# Design review: a minibinder for a Saponaria officinalis SCP domain protein

The site on this SCP domain-containing protein from Saponaria officinalis poses a mixed chemical problem. Aromatic and aliphatic side chains lie along a helix beside lysines and arginines, so a binder must cover a greasy surface while accommodating the charges around it. The structures and outcomes described here all come from computation, and none is a measurement.

Target sequence: MGWLHISIAIIYTMSILFKSSVCELTQDDKDILLKYHNRERANVLVPPLKWSKKLEKIAQISAKKCHAVGSGRNGPYGENLAGYDVVNAWHLTKIWGFQRIYYNCAQNKCVDGPCSDYVQIVWRNTTLVGCASAICNGHVETPFFACEYYPPGRIPGQRPY

Starting binder, 63 residues: MVKPYLYIIEEEDYYKLIAIFKDEDGNVLYEEFVPVKKENLSLKIIKKFKKFAEEEYEYSLKE

The predicted pose of the binder on its target:
Amino acid sequence: MGWLHISIAIIYTMSILFKSSVCELTQDDKDILLKYHNRERANVLVPPLKWSKKLEKIAQISAKKCHAVGSGRNGPYGENLAGYDVVNAWHLTKIWGFQRIYYNCAQNKCVDGPCSDYVQIVWRNTTLVGCASAICNGHVETPFFACEYYPPGRIPGQRPY
Amino acid sequence: MVKPYLYIIEEEDYYKLIAIFKDEDGNVLYEEFVPVKKENLSLKIIKKFKKFAEEEYEYSLKE
């Protein structure tokens, strides 16, 4: 009788503890992310972003959902997501930075591949960014990342720069 | 200019494009890798990846 109750309680508490594990970005990770955002923006003559702790907190909620394709944002924020093939913050900057090869400036559209993350990164009217990461399904080597942006970019009919 | 060695590795759902920059003795100076969806891979994209990697290497020298 008591043995069965003890076993159930141990399993339940272990599940709760593991479910809430979150891999936080270090200050160095945040600095790398902001620097690379602002390098891409400087290359197209767009003012730099500032880091927002409010957006960081929103990004943490989004990253914990562990979905590479967002179900949409209920707030007034832009959002970039990445996971499963990303090993760290430095690599993330290369994945999103590489999207610049897909952006056709003259046509204001993506050609030969996706560029929506890049378009948000260089969006002139966006002034704030905040990012976070999470461990999804025990994949500690490939964390999931989210960045939130305000004001939101990718407004239909408008150019990023 | 140091030119990269280019590699393509097939993964389950994407290709991994890799550029490795080496000195004359074969020491790795810089490496770069990105995923590309299999439907997007082409010779055009490989050439653009090479140029991207060269630009990123040049940025690394300024740091």

The binder begins with its third strand lying against target W90, H91, K94, I95 and F98. Its helix covers target F98, I101 and Y102 and reaches toward target R100 and R39. Each mutant is built on, and compared with, the working design, meaning the best design up to that point.

Mutant 1. The edit is E to P at position 55, in the binder's helix, where the glutamate forms a salt bridge with target R100. Predicted affinity falls sharply, and no reliable bound arrangement emerges. Proline removes the charge and also lacks the backbone NH that a helix needs, so either loss could be responsible. E55 stays.

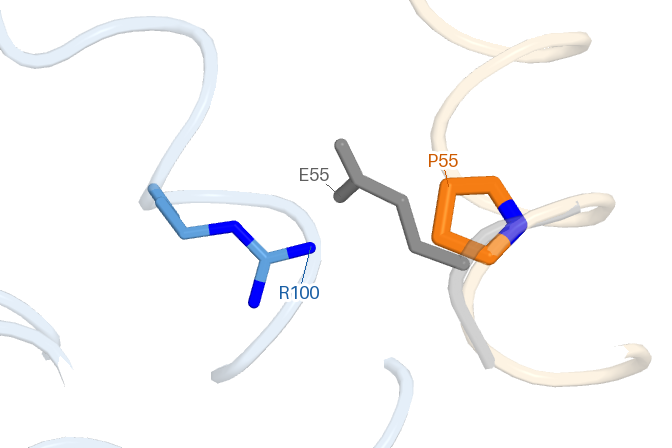
E to P at binder position 55 beside target R100, with the old side chain gray, the new one orange and target residues blue. Dashes in these pictures mark polar contacts in a single prediction; the text counts only contacts that most of the models share.

Mutant 2. In the binder's third strand, P to M at position 35 replaces a ring that rests against target D85 and I95. The edit is predicted to be strongly deleterious, leaving the binder without a credible placement. A long, flexible methionine probably cannot reproduce proline's compact shape or its restraint on the backbone.

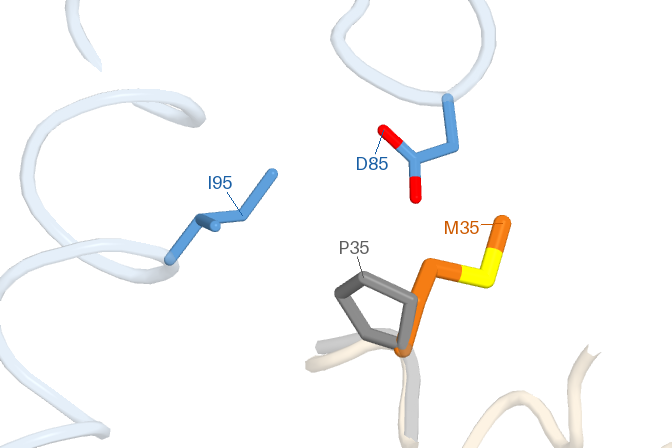
P to M at position 35, overlaid on the earlier design's pose, with target D85 and I95.

Mutant 3. Binder K48, in the helix, lies against target I101 and hydrogen-bonds to its backbone. The edit, K to M at position 48, is predicted to weaken binding greatly. Methionine still touches I101 but cannot donate the hydrogen bond. Binder N40 and E32 gain contacts, while binder Y14, Y30 and P35 each lose one. The lysine's amine may help set the binder's position, so K48 remains.

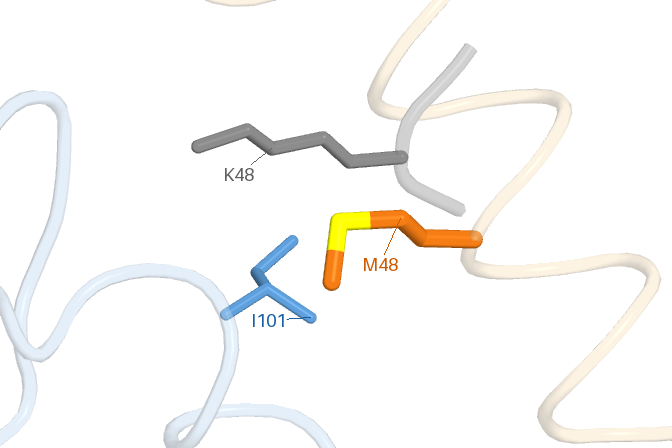
K to M at position 48, next to target I101.

Mutant 4. The edit is Y to D at position 7, a first-strand site with no lasting target contact. The modelled interface improves. The aspartate makes no steady contact either, although binder F33 now meets target V87. Any effect is presumably indirect, and the contacts do not establish its cause. D7 enters the working design.

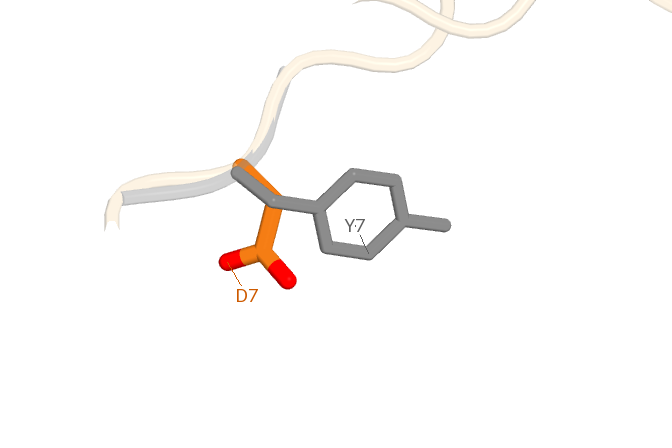
Y to D at position 7, with no target residue near enough to draw.

Mutant 5. P to V at position 35 puts a small branched residue where the binder's proline meets target D85 and I95. This is expected to reduce affinity severely, and the complex cannot be modelled with confidence. Valine is close to proline in size and normally suits strands. Together with the methionine result, this suggests that the ring's geometry matters more than hydrophobic bulk.

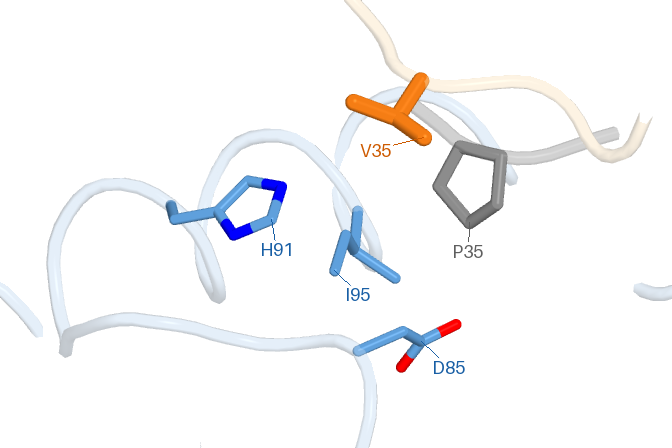
V in place of P at position 35, with target D85, H91 and I95.

Mutant 6. Near the binder's N terminus, V to T at position 2 alters a loop residue with no regular target partner. The edit is predicted to be neutral. Threonine finds no partner either, which probably explains the indifference, and the working design keeps V2.

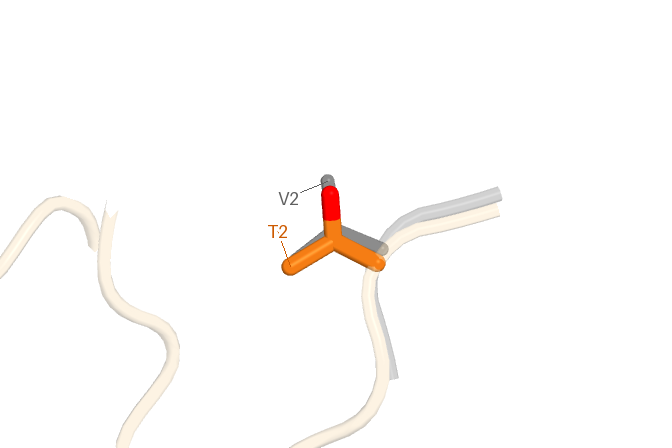
V to T at position 2, too far from the target for any of its residues to appear.

Mutant 7. Two edits come together in the binder's first strand: K to D at position 3 and P to L at position 4. Neither original residue holds a contact with the target. Predicted affinity is essentially unchanged. The replacements also stay clear of the interface, and neither is carried forward.

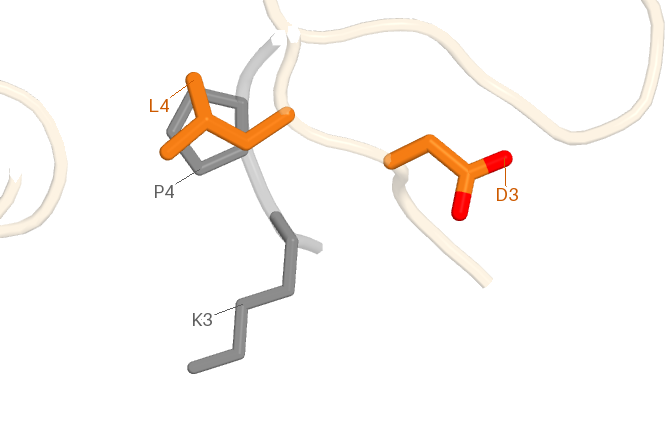
K to D at position 3 and P to L at position 4, with the old binder overlaid on the new pose and no target residue in range.

Mutant 8. This mutant pairs K to I at position 48 with E to Q at position 63. Binder K48 touches target I101 and bonds to its backbone, while the terminal E63 has no steady contact in the current working design. The modelled interface deteriorates drastically, with no dependable pose. The edits cannot be separated, but position 48 is the likelier cause, since isoleucine, like methionine, lacks the amine. Both are dropped.

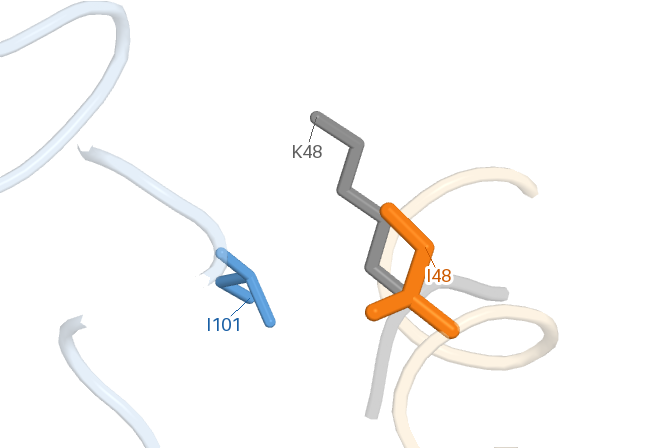
K to I at position 48, beside target I101.

Mutant 9. The edit is F to M at position 52, where the binder's helix lays a ring across target K94, G97, F98 and R100. Predicted affinity drops steeply. Methionine keeps G97, F98 and R100 and reaches I101, but it leaves K94, and binder E56 loses its salt bridge to target R100. Glycine leaves an open patch on the target helix, which a flat ring probably covers better than a thin chain. F52 is retained.

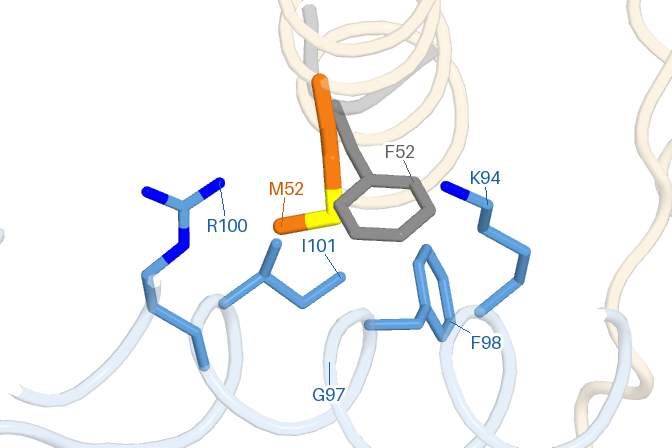
F to M at position 52, among target K94, G97, F98, R100 and I101.

Mutant 10. Binder E56, in the helix, forms salt bridges with target R39, K94 and R100, though it also sits near the like-charged target E40. The edit, E to R at position 56, is predicted to be highly deleterious. No trustworthy complex results. Arginine would bring positive charge into an already basic cluster, and pairing with E40 seems unlikely to compensate. The glutamate stays.

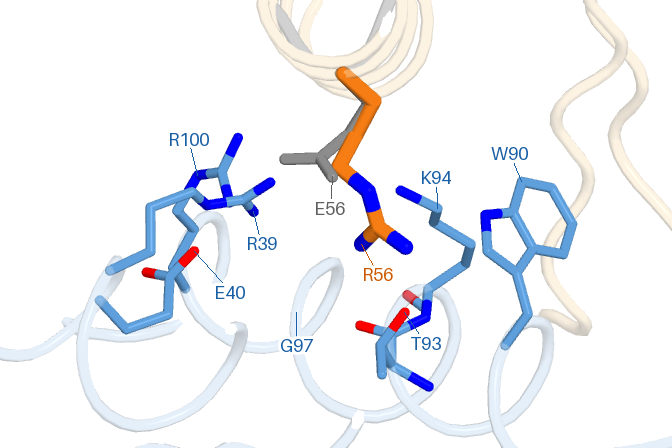
E to R at position 56, overlaid on the earlier pose, with target residues including R39, E40, K94 and R100.

Mutant 11. In the binder's third strand, E to F at position 32 replaces a glutamate that lies against target W90 and K94 without forming a salt bridge. The edit is predicted to strengthen binding. Phenylalanine keeps the same partners, while binder F33 loses its contact with target V87. A ring probably suits the tryptophan and the lysine's hydrocarbon stem better than an unpaired carboxylate does. F32 is carried forward.

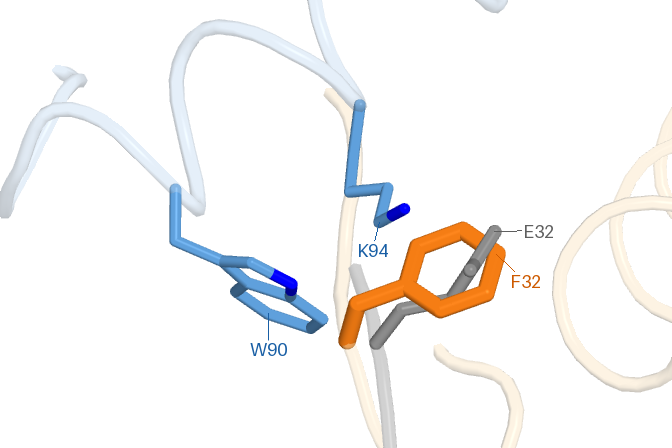
E to F at position 32, against target W90 and K94.

Mutant 12. The edits are Y to F at position 30 and E to Q at position 63. Binder Y30, in the third strand, touches target W90 and hydrogen-bonds to target K94, and binder E63 now has a salt bridge with target K35. Predicted affinity rises. F30 keeps W90 but gives up the hydrogen bond, and Q63 hydrogen-bonds to K35. The pose shifts: binder Y59 loses its bond to target N43, while binder P4 meets target M1 and W3 and pairs its backbone with target L4. A less polar surface at W90 or the added contacts may help, but neither edit can be credited alone. Both join the working design.

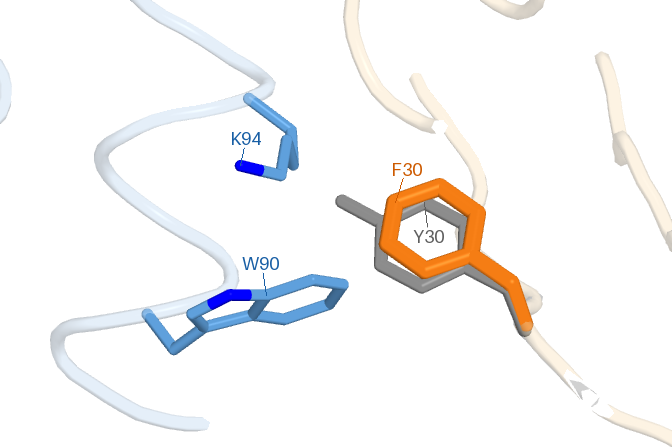
Y to F at position 30, with the old binder overlaid on the new pose, near target W90 and K94.

Mutant 13. This mutant combines I to P at position 9 with E to I at position 54. Binder I9, in the first strand, grazes target I8, while E54, in the helix, lies against target M1 and W3 and hydrogen-bonds to W3. The pair is expected to reduce affinity. Neither new residue holds a target contact, the pose moves, and binder P4 lets go of the target's N terminus. Proline may disturb the strand, or the bond to W3 may be missed. Neither edit is kept.

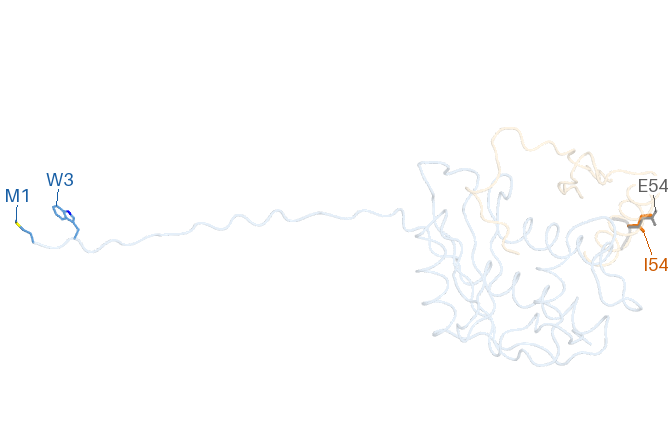
E to I at position 54, with target M1 and W3.

Mutant 14. The edit is I to L at position 8, a first-strand residue that only brushes target H5. The modelled interface is about as good as before. Leucine makes no steady contact, and the pose shifts, again releasing binder P4 from target M1, W3 and L4. Those contacts thus appear dispensable, and their loss alone is unlikely to explain the previous mutant. I8 stays.

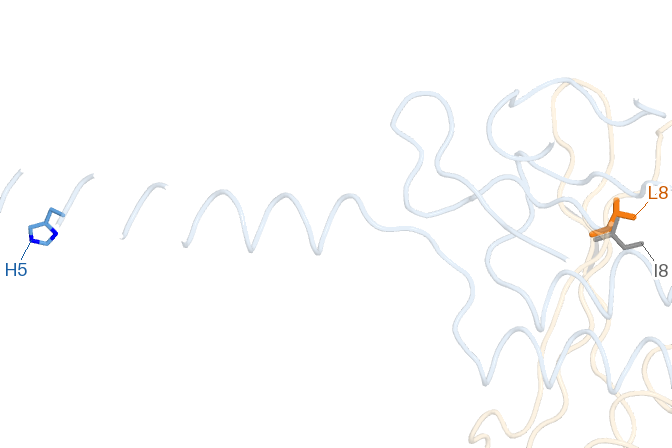
I to L at position 8, near target H5.

Mutant 15. F to Y at position 52 adds a hydroxyl to the binder ring that covers target K94, G97, F98 and R100. Predicted affinity holds level. Tyrosine keeps all these partners and hydrogen-bonds to the backbone of K94 and F98, while binder V34 loses target K94 and binder E55 loses a backbone bond to target R39. Set beside the methionine result, this suggests that the ring is what matters. The working design keeps F52.

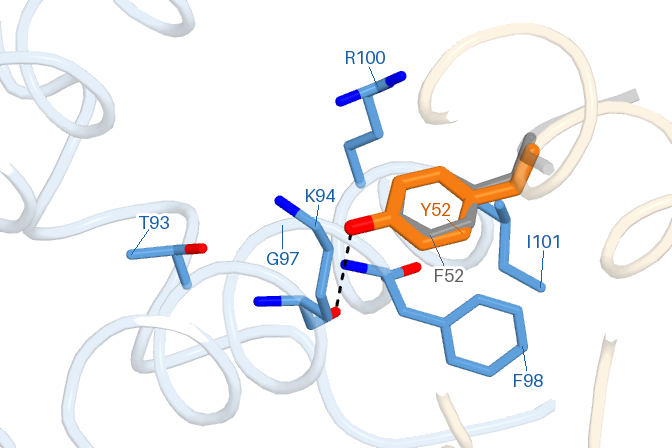
F to Y at position 52, with target residues including K94, G97, F98 and R100.

Mutant 16. The edit, E to Y at position 56, replaces the binder carboxylate that bridges target R39, K94 and R100. It is predicted to weaken binding substantially. Tyrosine touches target Y36 and K94 and hydrogen-bonds to target T93 and K94, but the salt bridges vanish and the pose shifts, detaching binder P4. With both a basic and a neutral replacement faring poorly, the negative charge seems to be the requirement. E56 remains.

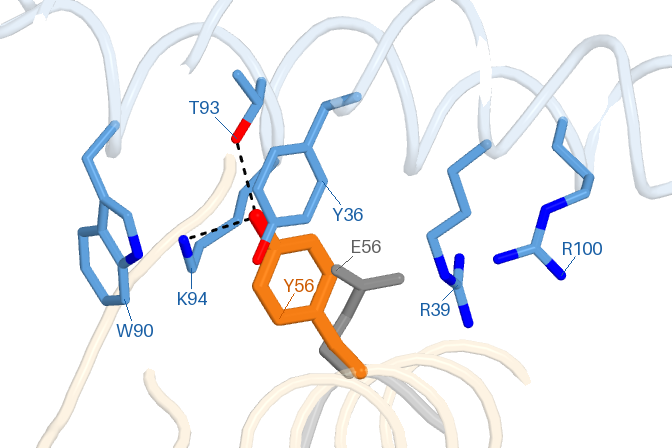
E to Y at position 56, with target Y36, R39, W90, T93, K94 and R100.

The best design overall is mutant 12, which carries Y to D at position 7, Y to F at position 30, E to F at position 32 and E to Q at position 63. Its interface is modelled with confidence, and its predicted binding is far better than that of the start.

Final binder: MVKPYLDIIEEEDYYKLIAIFKDEDGNVLFEFFVPVKKENLSLKIIKKFKKFAEEEYEYSLKQ

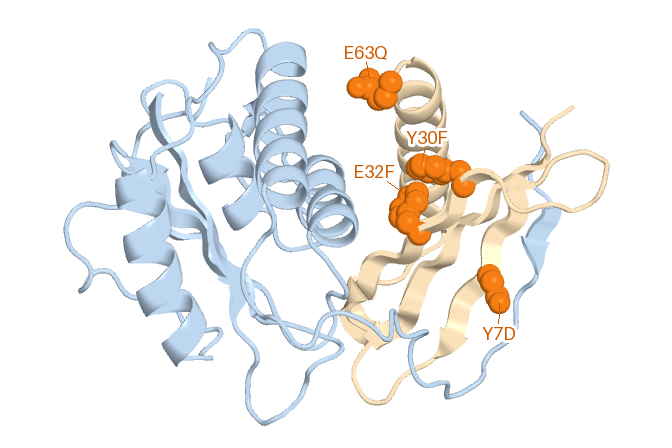
The final complex, with the target pale blue, the binder pale orange and side chains that differ from the start as orange spheres.

Against this target, the predictions favor hydrophobic cover of the central helix, with acids placed at its basic edge. They favor an aromatic ring at binder position 52, over target G97 and F98, and phenylalanine at 32, against target W90 and K94. F30 and Q63 are supported only as a pair, and the gain from D7 is unexplained. Binder V34, V36, I45 and F49 complete the cover of target F98, I101 and Y102, though none has been varied.

The predictions also favor glutamate at binder position 56, facing target R39, K94 and R100, along with proline at 35, against target I95, and lysine at 48, against target I101. That lysine's hydrogen bond is absent from the final model, so its exact role is uncertain. The changes to avoid are removing the charge at 56, the ring at 35 or 52, or the amine at 48, and putting proline in place of helical E55. Contacts with the target's N terminus come and go with the pose and appear to deserve less weight.